Researcher: How does a small helical binder suit a site where arginines, histidines and aspartates crowd together beside aromatic side chains? The target is a peptidase M15A C-terminal domain-containing protein from Bacteroidota, and the binder has 88 residues.

Target: MQLTQNFTKSEFDSKDGAVMPQEVLKNIKELARNLQVLRDVLGKRITINSGYRSPAYNAQIRGAASNSQHMYGRAADIVVQGIAPEKVAQTIETLIAQGKMKQGGLAVYDSFVHYDIRGVKARWDYRLKKK

Starting binder: QSDKERIRELIRRIEAVLADGGKKLAAAVAAHGGSEADFREALESLRELREILKKIENEPDEMIPAEAFGDAVDNNLSKHRDVFKDLL

Predicted structure:
Amino acid sequence: MQLTQNFTKSEFDSKDGAVMPQEVLKNIKELARNLQVLRDVLGKRITINSGYRSPAYNAQIRGAASNSQHMYGRAADIVVQGIAPEKVAQTIETLIAQGKMKQGGLAVYDSFVHYDIRGVKARWDYRLKKK
Amino acid sequence: QSDKERIRELIRRIEAVLADGGKKLAAAVAAHGGSEADFREALESLRELREILKKIENEPDEMIPAEAFGDAVDNNLSKHRDVFKDLL
């Protein structure tokens, strides 16, 4: 199922193969539209490391919150080809400030970026300090 | 069981796996048909996860975002989930 020009539903499926509920699919469509804006601006392939997490899959992840935005289909952990997570997060910040992407959770790690469409600002940074 | 207790427990398990120079990890990777490259990737994932968990653990509980722990685990362990299920 094609959601936007560059994103399909299967890219966001839960890793346990669970069926995506319709209310989750509605959120995934909105999330994909936001990620499509980012894709158009960056011009590079976006890989979804994690999208929807079914309740069963989320419960298997040690430390996963019972209210994770991933369980509602509002979050994606992404990698952008050839662009460091820091630059990806900075670009998302700019697009949110311009009203072109929805406000939500945004976090940077050394190897990926968390973005969600929760509607309120949340920020965290778990990049490791080298040296 | 609090998030920090769960974090400390996972750190302990990772450190136990790393303590033998990666022998148990190498054996588990081989048992699941993995290559030397799979072993090096899994080893690096464990090292990275350990350091991220230590950073999260050092924050006050009220400052830890709900997504932080689970995202760290999912992104570092899911690619080699069968291997890590045996070891952790």
């Amino acid at each position: 199922m094609q959601l936007t020009q560059n994103f399909t539903k299967s890219e966001f499926d839960s890793k346990d193969g669970a069926v995506m509920p319709q209310e989750v699919l509605k959120n995934i469509k909105e999330l994909a539209r936001n990620l499509q804006v980012l894709r158009d601006v960056l011009g590079k392939r976006i890989t979804i490391n994690s999208g929807y997490r079914s309740p069963a899959y989320n419960a298997q992840i040690r430390g996963a919150a019972s209210n994770s935005q991933h369980m509602y289909g509002r979050a994606a952990d992404i990698v952008v080809q050839g662009i460091a997570p820091e630059k990806v997060a900075q670009t998302i910040e700019t697009l949110i400030a311009q009203g072109k992407m929805k406000q939500g959770g945004l976090a940077v790690y050394d190897s990926f970026v968390h973005y969600d469409i929760r509607g309120v600002k949340a920020r965290w940074d778990y990049r490791l300090k080298k040296k | 069981q609090s998030d920090k207790e769960r974090i400390r427990e996972l750190i302990r398990r990772i450190e136990a796996v790393l303590a033998d120079g990666g022998k148990k990890l190498a054996a588990a990777v081989a048992a699941h048909g993995g290559s030397e490259a799979d072993f090096r990737e899994a080893l690096e994932s464990l090292r990275e996860l350990r350091e991220i968990l230590k950073k999260i653990e050092n924050e006050p509980d009220e400052m830890i975002p709900a997504e932080a722990f689970g995202d760290a685990v999912d992104n570092n362990l899911s690619k080699h989930r069968d291997v890590f299920k045996d070891l952790l």

Modeller: It has to match charge and shape at once. At the start, binder helix 4 meets the polar cluster, while helix 3 lies against target Y126 and L128. All structures and binding effects here are computed rather than measured, and may be mistaken. Each variant is compared with the parent, the best design so far.

Researcher: What does A68→M + N75→M do in helix 4?

Modeller: Predicted binding is greatly reduced. Binder A68 rests against target Y126, and binder N75 hydrogen-bonds to target N49 and D77. The variant cannot be placed reliably, so crowding and lost hydrogen bonds are only possible causes, and neither edit can be singled out.

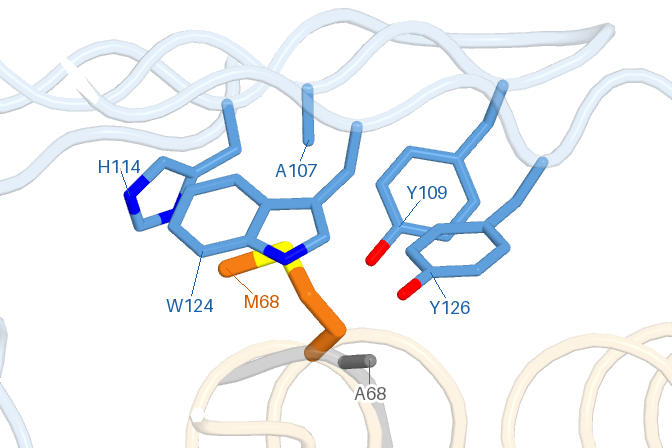
A68→M, with the old side chain gray, the new one orange, and target residues including Y109, W124 and Y126 blue. Throughout, dashed lines are the polar contacts of just the one model drawn; some don't hold up in repeat predictions, and the text doesn't count them.

Researcher: And D74→N, in the same helix?

Modeller: The predicted effect is negative. The aspartate forms salt bridges with target K15 and R53. Asparagine keeps the hydrogen bonds to target S50 and Y57 but loses the bridges, which suggests that the charge matters.

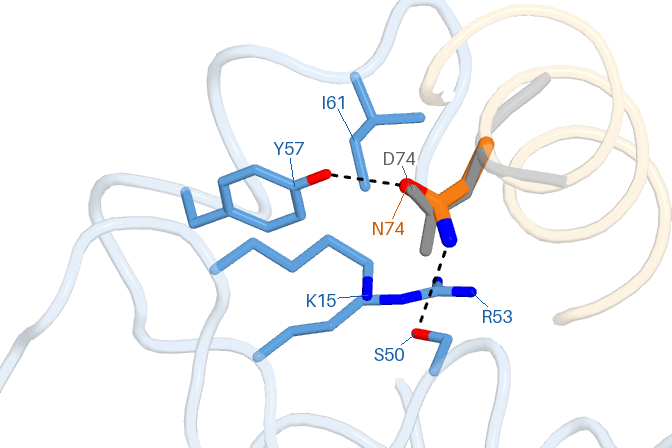
D74→N with target K15, S50, R53 and Y57.

Researcher: What about D71→T, a turn earlier?

Modeller: It is predicted to weaken binding. Binder D71 pairs with target R53 and hydrogen-bonds to target H70 and H114. Threonine only touches target Y109 and F112, apparently a poor exchange for that polar network.

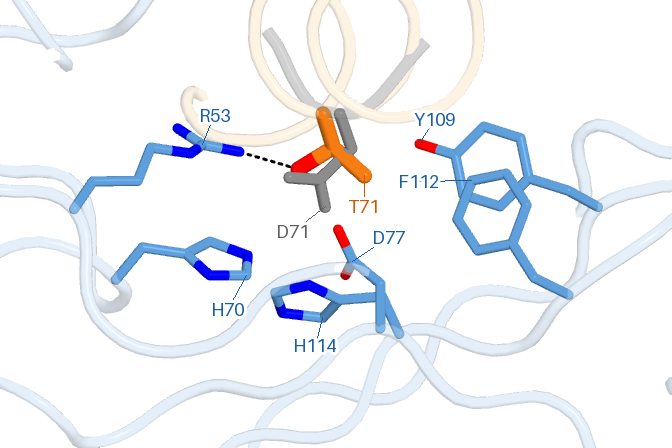
D71→T with target R53, H70, Y109, F112 and H114.

Researcher: How does A68→L + R81→L fare, in helices 4 and 5?

Modeller: The pair is predicted to be very harmful. In the parent, binder R81 only grazes target K15 and Y57, while binder A68 sits against target Y126. No dependable binding arrangement emerges for the variant. Both variants that enlarge A68 behave this way, hinting at limited room, but neither isolates that edit.

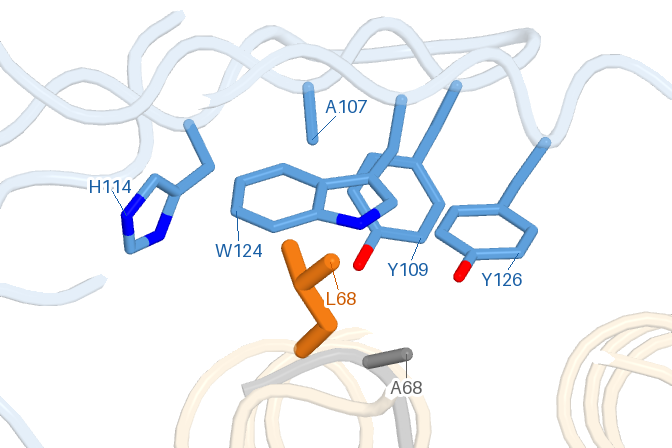
A68→L with target Y109, H114, W124 and Y126.

Researcher: What follows from E51→I in helix 3?

Modeller: Predicted binding is reduced. Either side chain lies against target L128, so the greasier one finds no new partner. Binder K55 loses a hydrogen bond to the backbone of target D125, but other contacts appear, and the cause remains unclear.

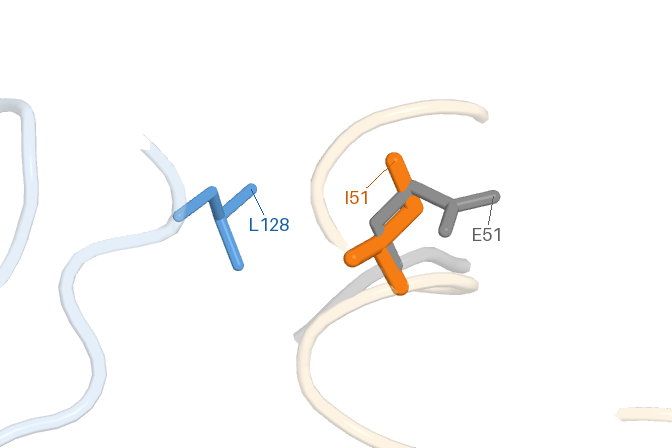
E51→I with target L128.

Researcher: Back in helix 4, what does D71→N do?

Modeller: It is predicted to be harmful. Asparagine retains the hydrogen bonds to target H70 and H114, but the salt bridge to target R53 becomes a hydrogen bond. A similar shape seems unable to replace the charge.

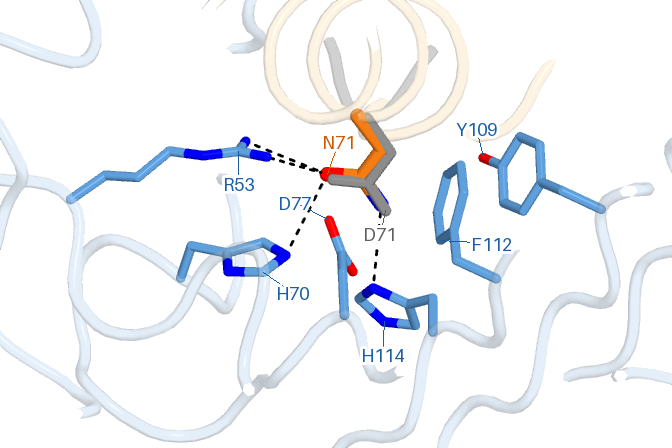
D71→N with target R53, H70 and H114.

Researcher: And G70→D, next door?

Modeller: Predicted binding is improved, and this variant becomes the parent. Glycine scarcely reaches the target loop around R62, whereas aspartate forms a salt bridge with that arginine and a hydrogen bond to target S66. An acid plausibly suits these underused partners. Salt bridges also appear from binder D3 to target R62 and from binder E67 to target R118, and binder R13 no longer sits near the like charge of target R62.

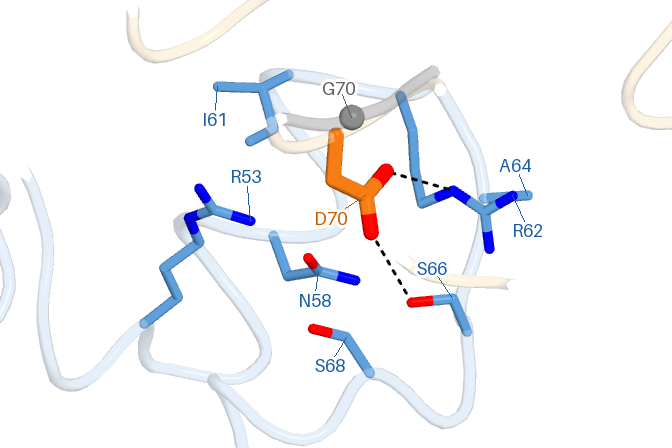
G70→D with target R53, R62, S66 and S68.

Researcher: On that parent, what about N75→Q in helix 4?

Modeller: Predicted binding is essentially unchanged, so the parent stays. The longer amide keeps the hydrogen bond to target N49 and the contact with target F112. It loses the bond to target D77, which therefore looks dispensable.

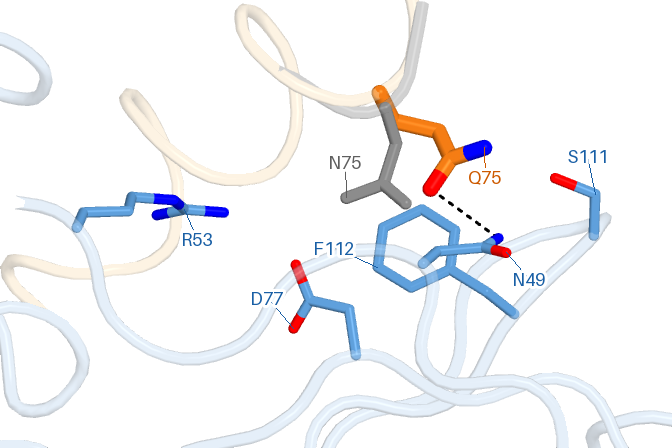
N75→Q with target N49, D77 and F112.

Researcher: What happens with E67→W, earlier in that helix?

Modeller: The predicted effect is strongly negative. The glutamate fits against target S68, H114 and W124, hydrogen-bonds to the backbone of target Q69 and pairs with target R118. The variant's placement is uncertain, but a bulky neutral ring probably cannot reproduce those polar contacts.

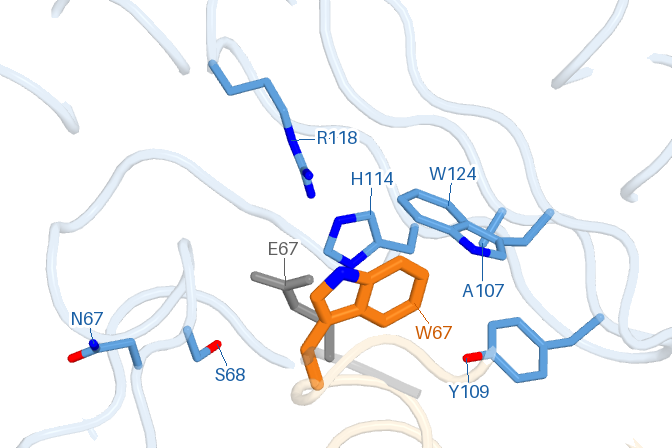
E67→W with target S68, H114, R118 and W124.

Researcher: And P65→Y + E67→W, both in helix 4?

Modeller: Together they are predicted to weaken binding greatly. Tryptophan lies against target A107, H114, R118 and W124, without the glutamate's salt bridge or backbone hydrogen bond. Tyrosine gives up the proline's contact with target W124 and finds no lasting partner. The lost polar contacts may be the cause, though the tyrosine's share is unknown.

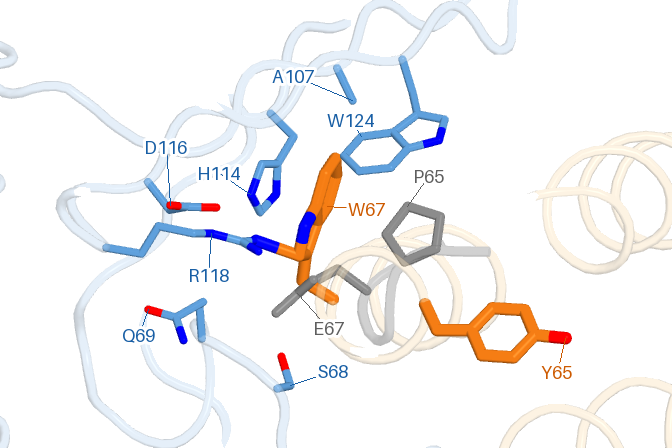
P65→Y + E67→W with target Q69, H114, R118 and W124.

Researcher: What does D71→N do now that the parent carries D70?

Modeller: Predicted binding is sharply reduced. Again the histidine contacts survive while the salt bridge to target R53 becomes a hydrogen bond. The neighbouring acid apparently cannot stand in for the charge at binder position 71.

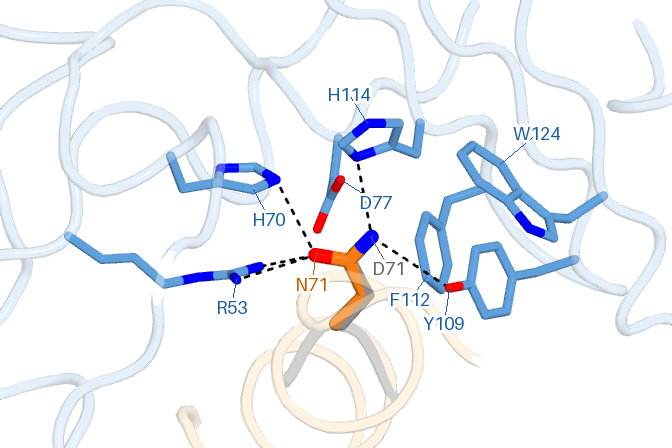
D71→N with target R53, H70, Y109 and H114.

Researcher: How about N75→R?

Modeller: That is predicted to be very harmful. Arginine still touches target F112, but trades hydrogen bonds with target N49 and D77 for one with target S111. Binder E67 also loses contact with target W124. Since glutamine is tolerated, the trouble may be greater bulk or a positive charge near target R53.

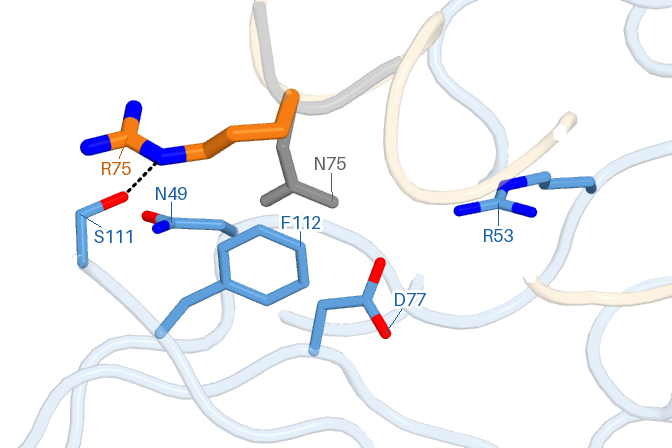
N75→R with target N49, R53, D77, S111 and F112.

Researcher: What comes of I52→L + P65→I, in helices 3 and 4?

Modeller: The predicted effect is positive, and both edits join G70→D in the parent. Leucine keeps the contact with target L128 and also reaches target Y126. Binder I65 makes no persistent target contact, but binder I64 now meets target W124, which the proline used to touch. Better packing on the aromatic patch is plausible, though neither edit can take the credit alone.

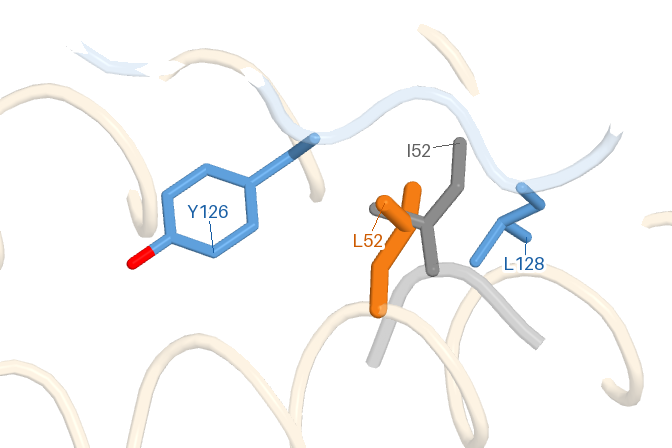
I52→L with target Y126 and L128.

Researcher: And L52→K + I56→V, within helix 3?

Modeller: Predicted binding is much reduced. Lysine keeps the contact with target L128 but loses target Y126, which valine still touches. The binder shifts, and its E59 loses a hydrogen bond to that tyrosine. Adding a charge and shortening a side chain may together loosen this hydrophobic patch.

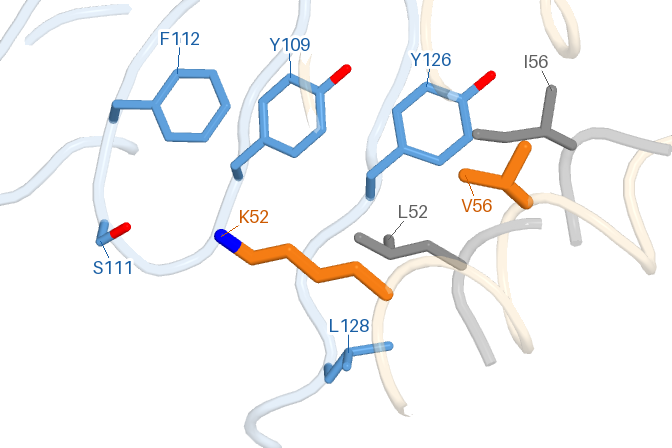
L52→K + I56→V with target Y109, Y126 and L128.

Researcher: What about E67→Y + D70→T in helix 4?

Modeller: This variant is predicted to weaken binding substantially. Tyrosine replaces the salt bridge to target R118 with a hydrogen bond and loses the bond to the backbone of target Q69. In this parent, binder D70 pairs with target R53 and hydrogen-bonds to target N58 and S68, whereas threonine merely touches R53 and S68. Losing either acid could contribute.

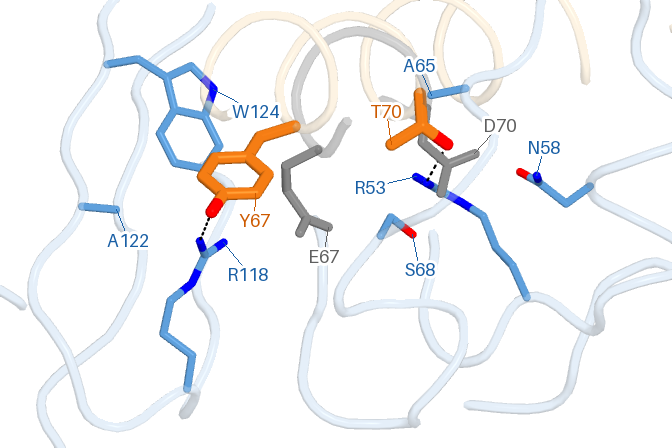
E67→Y + D70→T with target R53, N58, S68, R118 and W124.

Researcher: How does E59→W + D70→E fare, in a loop and helix 4?

Modeller: Its predicted effect is strongly negative. Tryptophan rests on target W124 and Y126 but loses the glutamate's hydrogen bond to Y126. Binder E70 forms salt bridges with target R53 and R62, while binder R81 loses its hydrogen bonds to target Y57. These mixed gains and losses do not readily explain so large a drop.

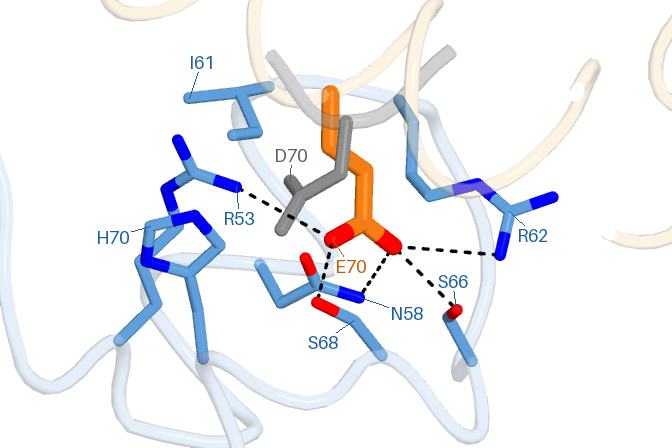
D70→E with target R53, N58, R62, S66 and S68.

Researcher: And D71→P?

Modeller: Proline is predicted to be highly harmful. It removes the carboxylate that engages target R53, H70, Y109 and H114, and it may distort helix 4 because it lacks a backbone amide hydrogen. The variant has no trustworthy bound structure to confirm either explanation.

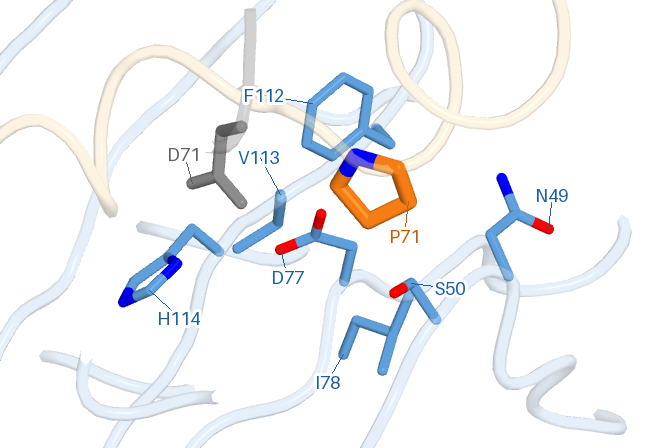
D71→P laid onto the earlier design's pose, with target D77, F112 and H114.

Researcher: Which design comes out best overall?

Modeller: The one carrying I52→L + P65→I + G70→D. Its predicted binding is greatly improved over the start, and its interface is modelled with confidence.

Final binder: QSDKERIRELIRRIEAVLADGGKKLAAAVAAHGGSEADFREALESLRELRELLKKIENEPDEMIIAEAFDDAVDNNLSKHRDVFKDLL

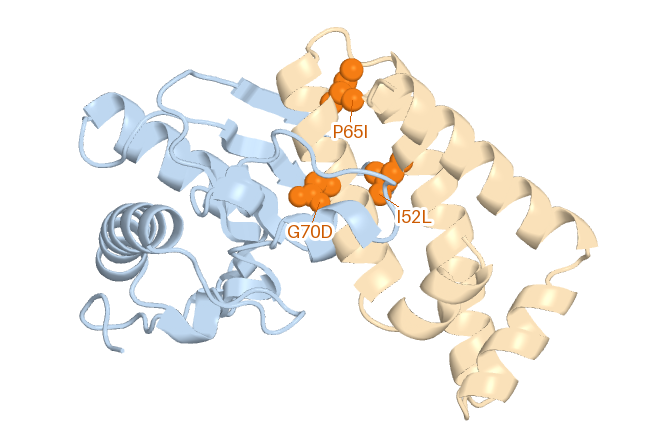
The whole final complex, with the target pale blue, the binder pale orange and side chains that differ from the start as orange spheres.

Researcher: So what does this target want from a binder?

Modeller: The predictions favor an acidic helix 4. Binder E67 meets target R118 and the Q69 backbone, binder D70 faces target R53 and R62, binder D71 engages target R53 and the histidines, and binder D74 pairs with target K15 and R53. Beside these acids, they favor an amide at binder position 75 and probably a small residue at 68. Hydrophobic binder L52, I56 and I64 cover target W124, Y126 and L128, with binder E51 and E59 retained alongside.

They argue against neutralizing binder D71 or D74, or placing an aromatic ring at 67, proline at 71 or arginine at 75. Extra bulk at 68 and lysine at 52 also look unfavorable, although that evidence comes only from paired edits.